The target here is a HAD-IA family hydrolase from Spirochaetales, and the sequence shown may be only one domain of it. HAD-family enzymes typically use a conserved aspartate to attack their substrates.

Target sequence: MKKPISLLALDYGGVVVGFIQDEDLEAMSRLAGLDYPTFTERYWKHRSDFDRDRYTLDEYWQLVTGEKNPPVDALASLDLAGWSRVDRKIIRWAEGLKERGLKLALLSNMATPTYEALQKDEHWPTFFDYYIISGVLKVNKPDGAIYEHLIAVSDTKPSEILFIDDLMRNVQTAQAAGMHAIRYRGMDVLKCILKDEYPSLV

The binder is a nanobody, numbered sequentially along the chain.

Starting nanobody: QVQLQESGGGLVQAGGSLRLSCAASGSSSSLSYMGWYRQAPGKEREFVAAIINENRIIYADSVKGRFTISRDNAKNTVYLQMNSLKPEDTAVYYCAVDLDDPDDREYWGQGTQVTVSS

Predicted starting complex, target first:
């Protein structure tokens, strides 16, 4: 017997769009004038704080490059491009569920300037009912507060929410908040899990 | 840090069997996902089989009943027993694993060729 799910929540990076790839980071490192390992270490080191709006766009790139006046617009453009390869299979699936009456939420660790830039992209998914963005809220996954916010704004019981994220820690903390959650590894794997555990969502 | 080595591929006649192995080294962390994928020439890589969190085994429809995935935790190794092989199973087979480390994404092997002759 399958429990009713009334809201699907999706991560953005690594789910709706592909995860940033080595070649994207290599291009940014060349632009920054840093070797790839140094650039990549700093890119990720400061990313969580950037995603919760602890830094402005300029400050983030200053920290990553170590430069007072880095080429912010060019770096930000390459960064945005690295997170822009849309996964149309999961989008079509989510749209189908919305047509069947499910609510949809995007739940993403994303800085406000990134969110604003993505909204101008023609491929930005406009079909979500709720956009839960860490930069806007100043709190990231896996902090419990972001899940509590999703529950509150959507007026949906945690037991009726299915959350899909490519990071295990985010999945585990969503489960601790009482939600259903699946770690994303591509649509083929997701379909197999859905057939077994959530057949109404297939 | 994690290194994956696939083995067990080769040439086999249709109807035959092969057993693939994927040995994981370079980490003391538990594996939360151990999966097999394959890629035929000119096609996209596709899912074959996986073990998720030790207890959940899933298969692609195209291999159900013919392939069996299993693991040996002591050796940090995942196996794919492939029976009743068909020419359509010809591909490079890749293993992929995840750790319980939130900073790790996934690790992929270099692949092993399986060729099924008619």
């Amino acid at each position: 017997m399958k429990k009713p799910i009334s809201l699907l929540a999706l991560d953005y990076g690594g789910v709706v769009v592909g995860f940033i790839q080595d070649e994207d980071l290599e291009a940014m490192s060349r632009l920054a004038g840093l070797d790839y390992p140094t650039f990549t270490e700093r890119y990720w080191k400061h990313r969580s704080d950037f995603d919760r709006d602890r830094y402005t766009l300029d400050e983030y790139w200053q920290l990553v490059t170590g430069e007072k006046n880095p080429p912010v617009d060019a770096l930000a453009s390459l960064d945005l491009a690295g997170w822009s390869r849309v996964d149309r299979k999961i989008i079509r699936w989510a749209e189908g569920l919305k047509e069947r009456g499910l609510k949809l939420a995007l739940l993403s660790n994303m800085a406000t300037p990134t969110y604003e830039a993505l909204q101008k992209d023609e491929h930005w998914p406009t079909f979500f009912d709720y956009y839960i963005i860490s930069g806007v809220l100043k709190v990231n996954k896996p902090d419990g507060a972001i899940y509590e916010h999703l529950i509150a704004v959507s007026d949906t019981k945690p037991s009726e929410i299915l959350f899909i994220d490519d990071l295990m820690r985010n999945v585990q903390t969503a489960q601790a908040a009482g939600m259903h959650a699946i770690r994303y590894r591509g649509m083929d794997v997701l379909k197999c899990i859905l057939k077994d555990e959530y057949p109404s969502l297939v | 840090q994690v290194q994956l080595q696939e083995s067990g591929g080769g040439l086999v006649q249709a109807g035959g069997s092969l057993r693939l192995s994927c040995a994981a080294s370079g980490s003391s962390s538990s594996l939360s996902y151990m999966g097999w994928y394959r890629q035929a020439p000119g096609k996209e890589r596709e899912f074959v089989a996986a073990i998720i969190n030790e207890n959940r085994i899933i298969y692609a429809d195209s291999v159900k009943g013919r392939f069996t995935i299993s693991r040996d935790n002591a050796k940090n190794t995942v196996y794919l027993q492939m029976n009743s092989l068909k020419p359509e199973d010809t591909a490079v087979y890749y293993c992929a694993v995840d750790l319980d480390d939130p900073d790790d994404r996934e690790y992929w092997g270099q692949g092993t060729q399986v060729t099924v002759s008619s």

The site on the target mixes charge with grease. R183 and R185 sit at its center, with M168 and R169 nearby. To one side is a helical patch of V189, C192 and I193, edged by D188, K195, D196 and E197. To the other are F19 and W44. In the starting design, binder D98 (CDR3) forms salt bridges with target R183 and R185, and Y33 (CDR1) lies against R185. R56 (CDR2) pairs with E197, D61 (framework) pairs with K195, and I52, I58 and F47 cover the helical patch. The structures and the changes in binding described here all come from computation; nobody has measured them.

The first variant is R56Y+I58M+D98W+R105M, touching CDR2 and CDR3. Predicted binding is reduced, so the parent sequence stays as it is. Before the change, R56 pairs with E197, I58 rests on C192, and D98 bridges both arginines, while R105 has no steady contact. The variant has no reliable modelled pose, so its new contacts can't be read. A plausible factor is charge: Y56 and W98 cannot form the salt bridges that R56 and D98 make. The four changes come together, so none can be singled out.

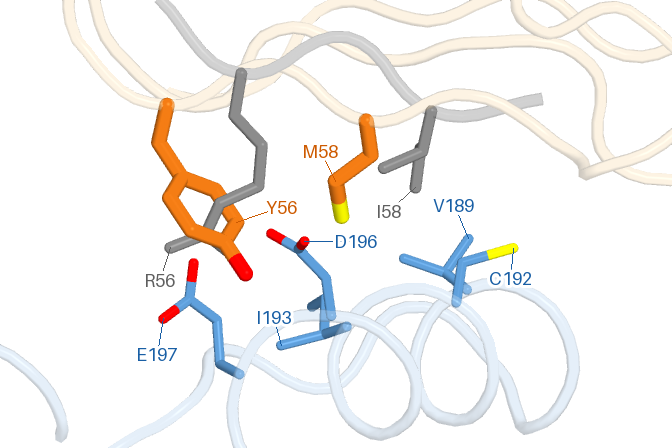
Close-up of R56Y and I58M, with the old side chains in gray, the new ones in orange and target residues V189, C192, I193, D196 and E197 in blue. In every panel, a dashed line is a polar contact in that particular model; the discussion ignores those that don't recur across predictions.

Next is N53E, a single substitution in CDR2. It is predicted to strengthen binding, and E53 is carried forward. N53 has only a slight contact with target M168. E53 reaches R183, lying against it and hydrogen-bonding to its backbone through the side chain. The whole pose also shifts: R56 and I58 now touch I193, and the backbone of S32 hydrogen-bonds to R183. An acidic side chain probably suits the neighborhood of an arginine, though the shift may contribute as much as the new side chain itself.

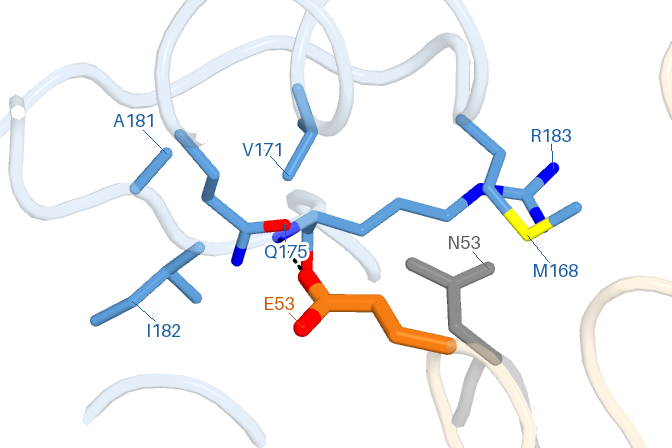
Close-up of N53E, with the old binder laid onto the new pose, beside target residues M168, V171, Q175, A181, I182 and R183.

P102E+D103F changes two neighbors in CDR3. This pair is computed to be favorable by a large margin, and both residues join the parent sequence. P102 makes only slight contact with F19, W44 and R169, and D103 sits against W44. Afterwards F103 packs against both F19 and W44, while E102 hydrogen-bonds to R169 through its backbone, not its acidic side chain. D104 also gains a side-chain hydrogen bond to the backbone of M168 and contact with R183. The S32 backbone bond to R183 and D100's contact with M168 are lost. An aromatic ring likely suits the F19/W44 pocket better than a charged aspartate, but the two substitutions are not separated.

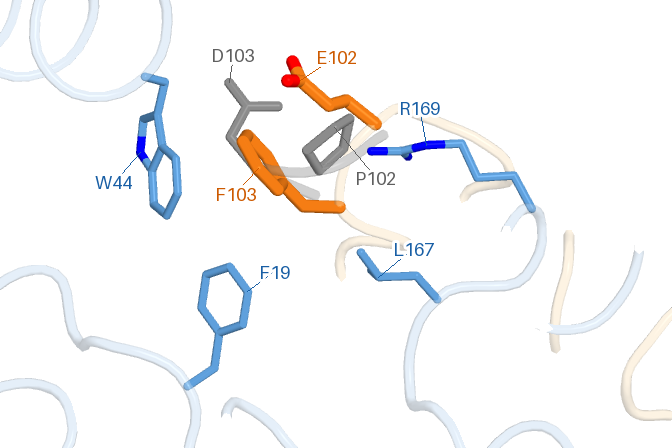
Close-up of P102E and D103F beside target residues F19, W44, L167 and R169.

S32N+E53D+R56Y+D98Y spreads over all three CDRs. Predicted binding is much reduced, and the parent sequence is kept. In the parent, S32 touches M168 and hydrogen-bonds to R183, E53 holds the backbone of R183, R56 pairs with E197, and D98 bridges R183 and R185. The model gives no dependable pose for the variant, so what replaces these contacts is unknown. Two of the changes remove charges that are paired in the parent, which may be part of the cost.

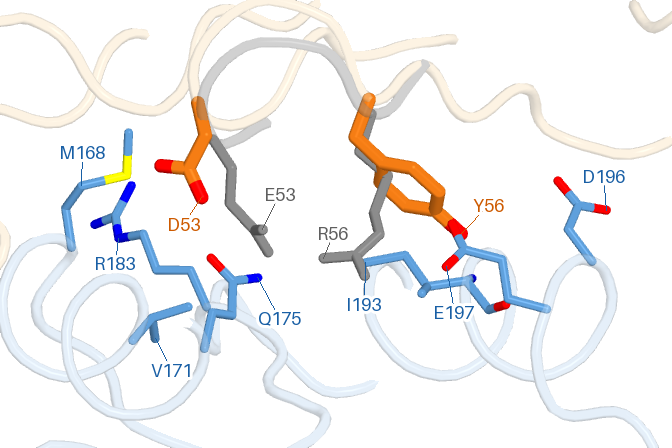
Close-up of E53D and R56Y, with the variant laid onto the earlier design's pose, beside target residues M168, V171, Q175, R183, I193, D196 and E197.

E53L+E54D+R56S+I58E is confined to CDR2. It is predicted to weaken binding severely, and nothing is carried forward. L53 still touches M168 but loses R183. D54 has no steady contact, where E54 had only slight ones with M168 and Q172. S56 gives up the salt bridge to E197. E58 keeps I193 but loses V189 and C192, and now sits near D196 and E197. Nearby, I52 loses R183 and D98 loses its packing on R185. Putting a negative charge beside two acids while removing the arginine that pairs with one of them is a likely problem, though the shares can't be divided.

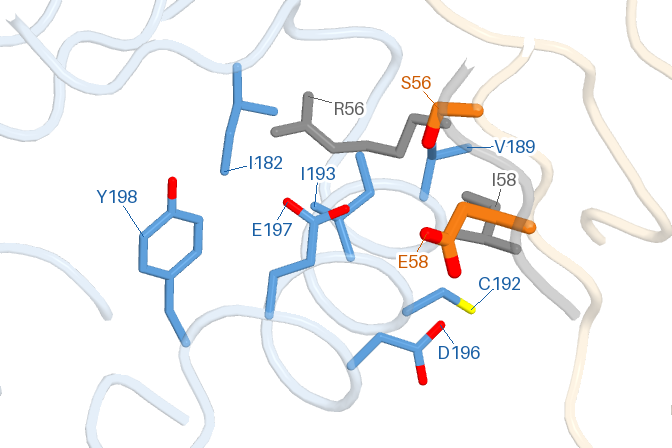
Close-up of R56S and I58E beside target residues I182, V189, C192, I193, D196, E197 and Y198.

S29G+Y33M alters CDR1. Predicted binding falls sharply, so the parent sequence remains. Residue 29 has no steady target contact before or after. Y33 lies against R185 and V189; M33 keeps only R185. S32 loses M168, I52 loses R183, and E53 loses its bond to the R183 backbone, while D104 gains a backbone hydrogen bond to R183. Losing the aromatic ring beside an arginine may matter, but this pair alone can't say how much belongs to either change.

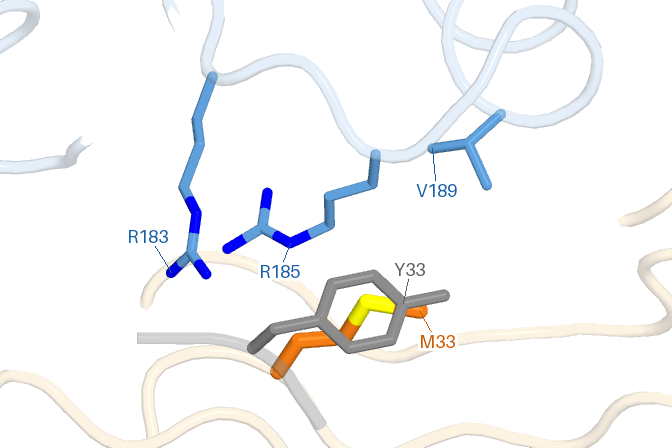
Close-up of Y33M beside target residues R183, R185 and V189.

E106R is a single charge reversal in CDR3. It is computed to be strongly unfavorable, and E106 stays. E106 forms a salt bridge with R185, whereas R106 places a positive charge close to that same positive residue. Other contacts rearrange: E53 trades its bond to the R183 backbone for a salt bridge with R183, S32 gains a backbone hydrogen bond to R185, and F47 reaches D188. S32's contact with M168 and I52's with R183 disappear. Repulsion between like charges is the simplest reading.

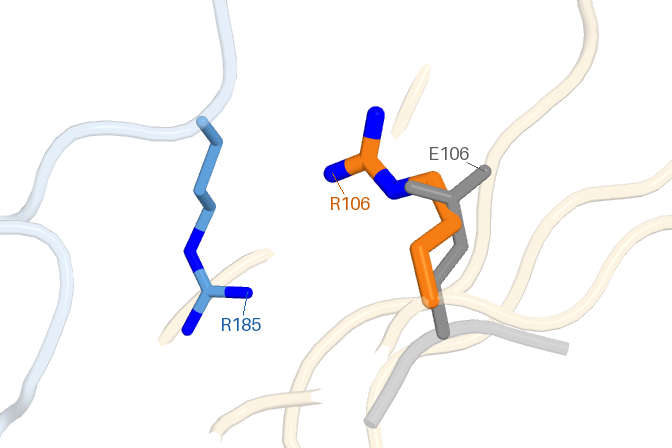
Close-up of E106R beside target residue R185.

Y33R+D98G+D101L+D104S again combines CDR1 and CDR3. The predicted loss is large, and the parent sequence is unchanged. Y33 normally touches R185 and V189, D98 bridges both arginines, D101 only grazes R169, and D104 contacts L167, M168 and R183. The variant's pose is too uncertain to interpret. Still, it removes three acids and adds an arginine near a basic part of the target, an unpromising balance of charge.

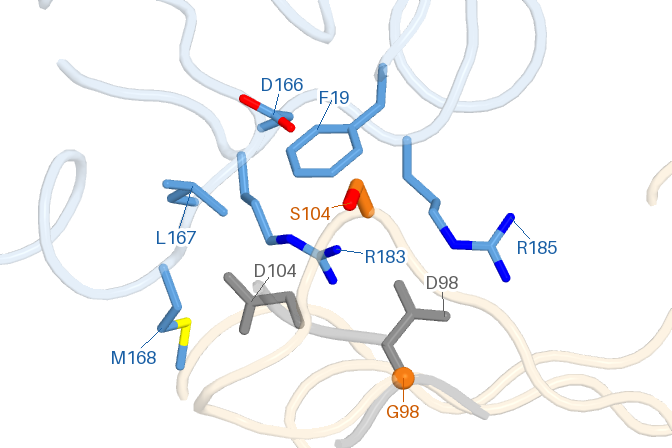
Close-up of D98G and D104S, with the variant laid onto the earlier design's pose, beside target residues F19, D166, L167, M168, R183 and R185.

S32L stands alone in CDR1. Predicted binding is essentially unchanged, so the parent sequence keeps S32. The serine touches M168 and hydrogen-bonds to R183; the leucine packs against both residues without that bond. E53 loses its contacts with R183, and I52 moves from R183 to I193. Greasy contact with M168 may offset the lost polar ones.

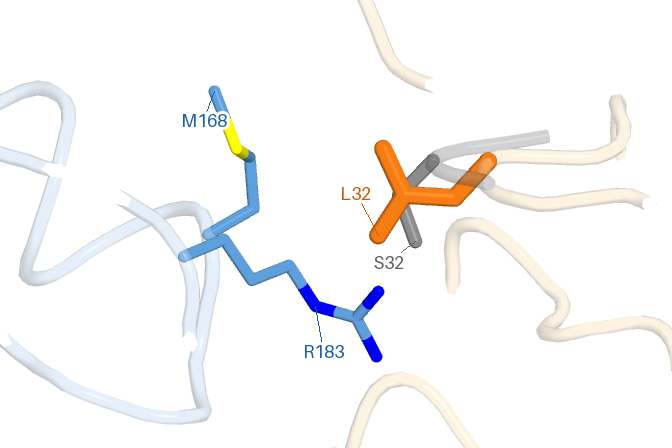
Close-up of S32L beside target residues M168 and R183.

S32L+L99I adds a CDR3 change to the previous substitution. Once more, predicted binding is about level, and neither change is adopted. L32 touches M168 only, and residue 99 has no steady target contact in either form. I52 again moves to I193 and E53 again lets go of R183, while the D104 backbone gains a hydrogen bond to R183. With no target contact at 99, swapping one greasy residue for another would be expected to matter little.

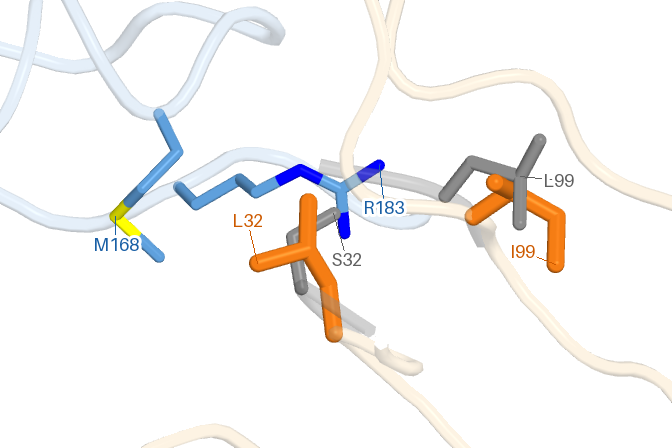
Close-up of S32L and L99I beside target residues M168 and R183.

I52V+D98E+E102L+F103Y changes one CDR2 and three CDR3 positions. It is predicted to weaken binding greatly, and the parent sequence holds. The parent contacts at stake are I52 on R183, D98's salt bridges to R183 and R185, the E102 backbone bond to R169, and F103 against F19 and W44. No trustworthy pose emerges, so the contacts don't explain the result. Each swap but E102L is chemically mild, and nothing here shows which one hurts.

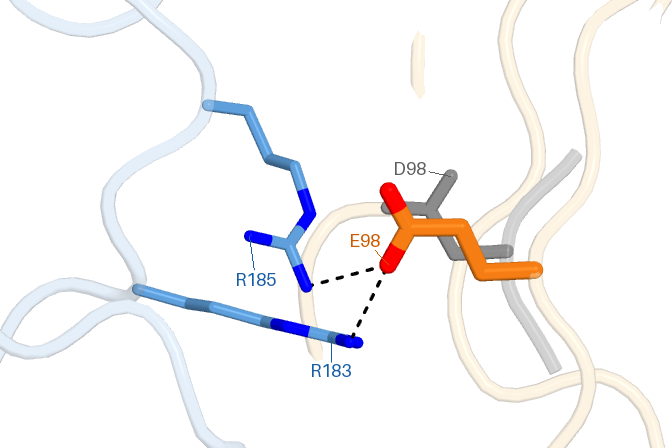
Close-up of D98E beside target residues R183 and R185.

Y33M now appears by itself. Predicted binding is reduced, though less severely than when S29G accompanies it, and Y33 is retained. M33 again keeps R185 and loses V189. I52 moves to I193, S32 loses M168, and E53 swaps its bond to the R183 backbone for a salt bridge with R185. This isolates a cost for Y33M, consistent with a useful aromatic ring at this spot. It also suggests that S29G adds a penalty, which the contacts don't explain.

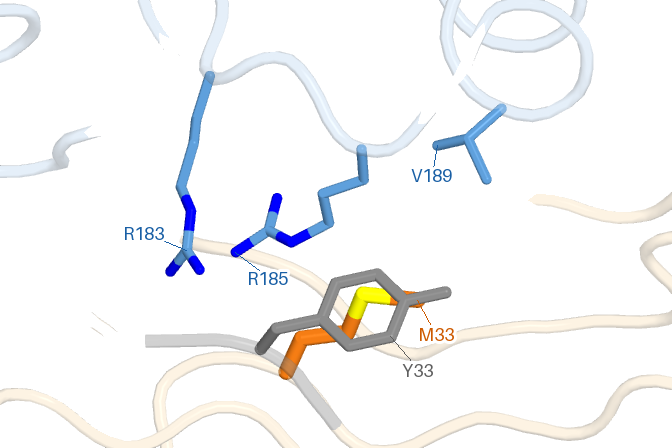
Close-up of Y33M as a single substitution, beside target residues R183, R185 and V189.

I58L+D100I pairs a CDR2 change with one in CDR3. The outcome is predicted to be neutral, so neither is carried forward. L58 keeps C192 and I193 but loses V189, and residue 100 goes from a slight touch on M168 to no steady contact. F47 gains D188, while E53 loses the R183 backbone. Leucine probably serves nearly as well as isoleucine because both are similarly sized and greasy.

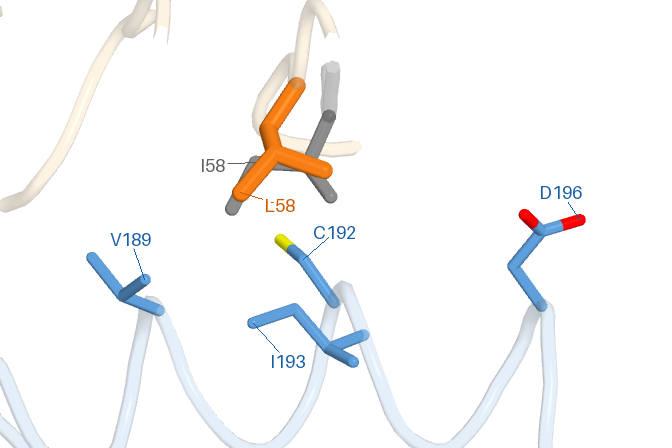
Close-up of I58L beside target residues V189, C192, I193 and D196.

S32L+N55G+I58L+D100E combines changes in CDR1, CDR2 and CDR3. Predicted binding is improved, and all four become part of the parent sequence. L32 packs against M168 and R183, and L58 against C192 and I193. G55 and E100 have no steady target contact. Elsewhere, E44 forms a salt bridge with K89, R56 adds one with D196, and F47 reaches D188, while E53 loses R183. The added charge pairs may help, but they can't be assigned to any one substitution.

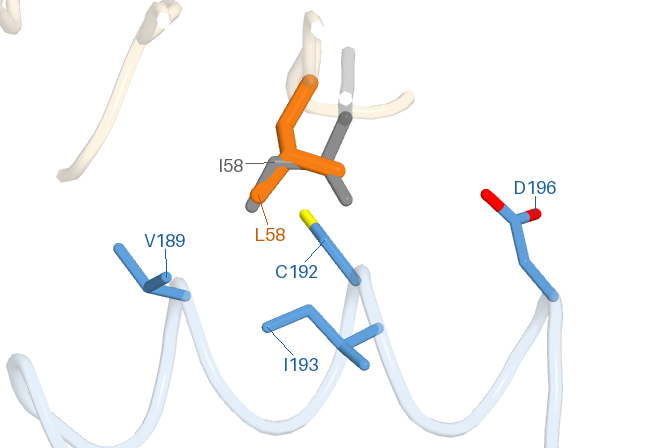
Close-up of I58L within the four-substitution variant, beside target residues V189, C192, I193 and D196.

D104S is a single CDR3 substitution in that updated parent. It is predicted to weaken binding, and D104 stays. The aspartate forms a salt bridge with R183 and hydrogen-bonds to the backbone of M168, with a further bond from its own backbone to R183. S104 has only slight contacts with D166, L167, R183 and R185. Y37's bond to R185, D98's packing on R183 and E102's backbone bond to R169 vanish too. Serine carries no charge to pair with R183, which fits the loss.

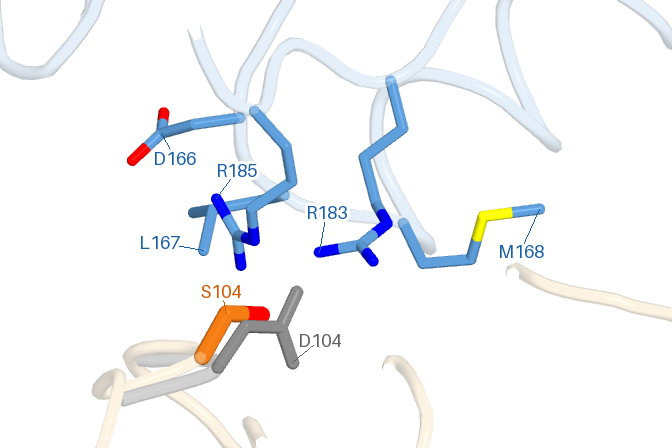
Close-up of D104S beside target residues D166, L167, M168, R183 and R185.

The best design overall is therefore the parent sequence carrying S32L, N53E, N55G, I58L, D100E, P102E and D103F, with predicted binding far stronger than the starting nanobody's.

Final nanobody: QVQLQESGGGLVQAGGSLRLSCAASGSSSSLLYMGWYRQAPGKEREFVAAIIEEGRILYADSVKGRFTISRDNAKNTVYLQMNSLKPEDTAVYYCAVDLEDEFDREYWGQGTQVTVSS

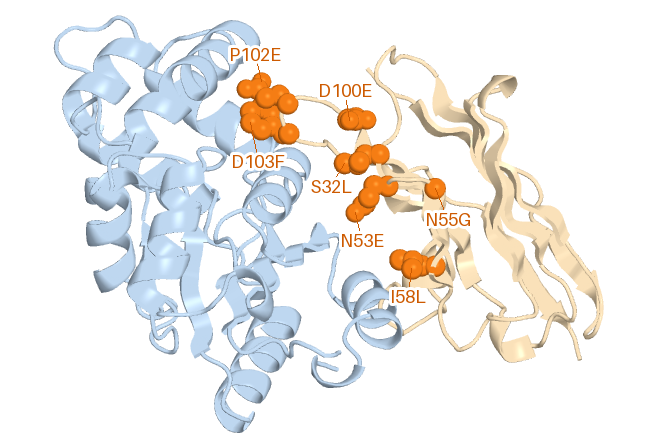
The whole final complex, with the target in pale blue, the binder in pale orange and the side chains that differ from the start as orange spheres.

What the predictions favor, above all, is acid facing the target's arginines. D104 and E106 have the clearest support, since D104S and E106R each cost predicted binding alone. D98 bridges R183 and R185, and every variant replacing it does worse, even with glutamate, but always alongside other changes. Y33 should stay aromatic: methionine is worse by itself. Position 103 appears to want a phenylalanine against F19 and W44, though its gain arrives together with E102. At 58, isoleucine or leucine suits the greasy helical patch; avoid an acid near D196 and E197, a caution drawn from a combined variant. R56 is worth keeping as a partner for those acids, with the same caveat. Position 32 tolerates serine or leucine. E53 helps when introduced, yet its bond to the R183 backbone is absent from the final model, so its lasting role is less certain.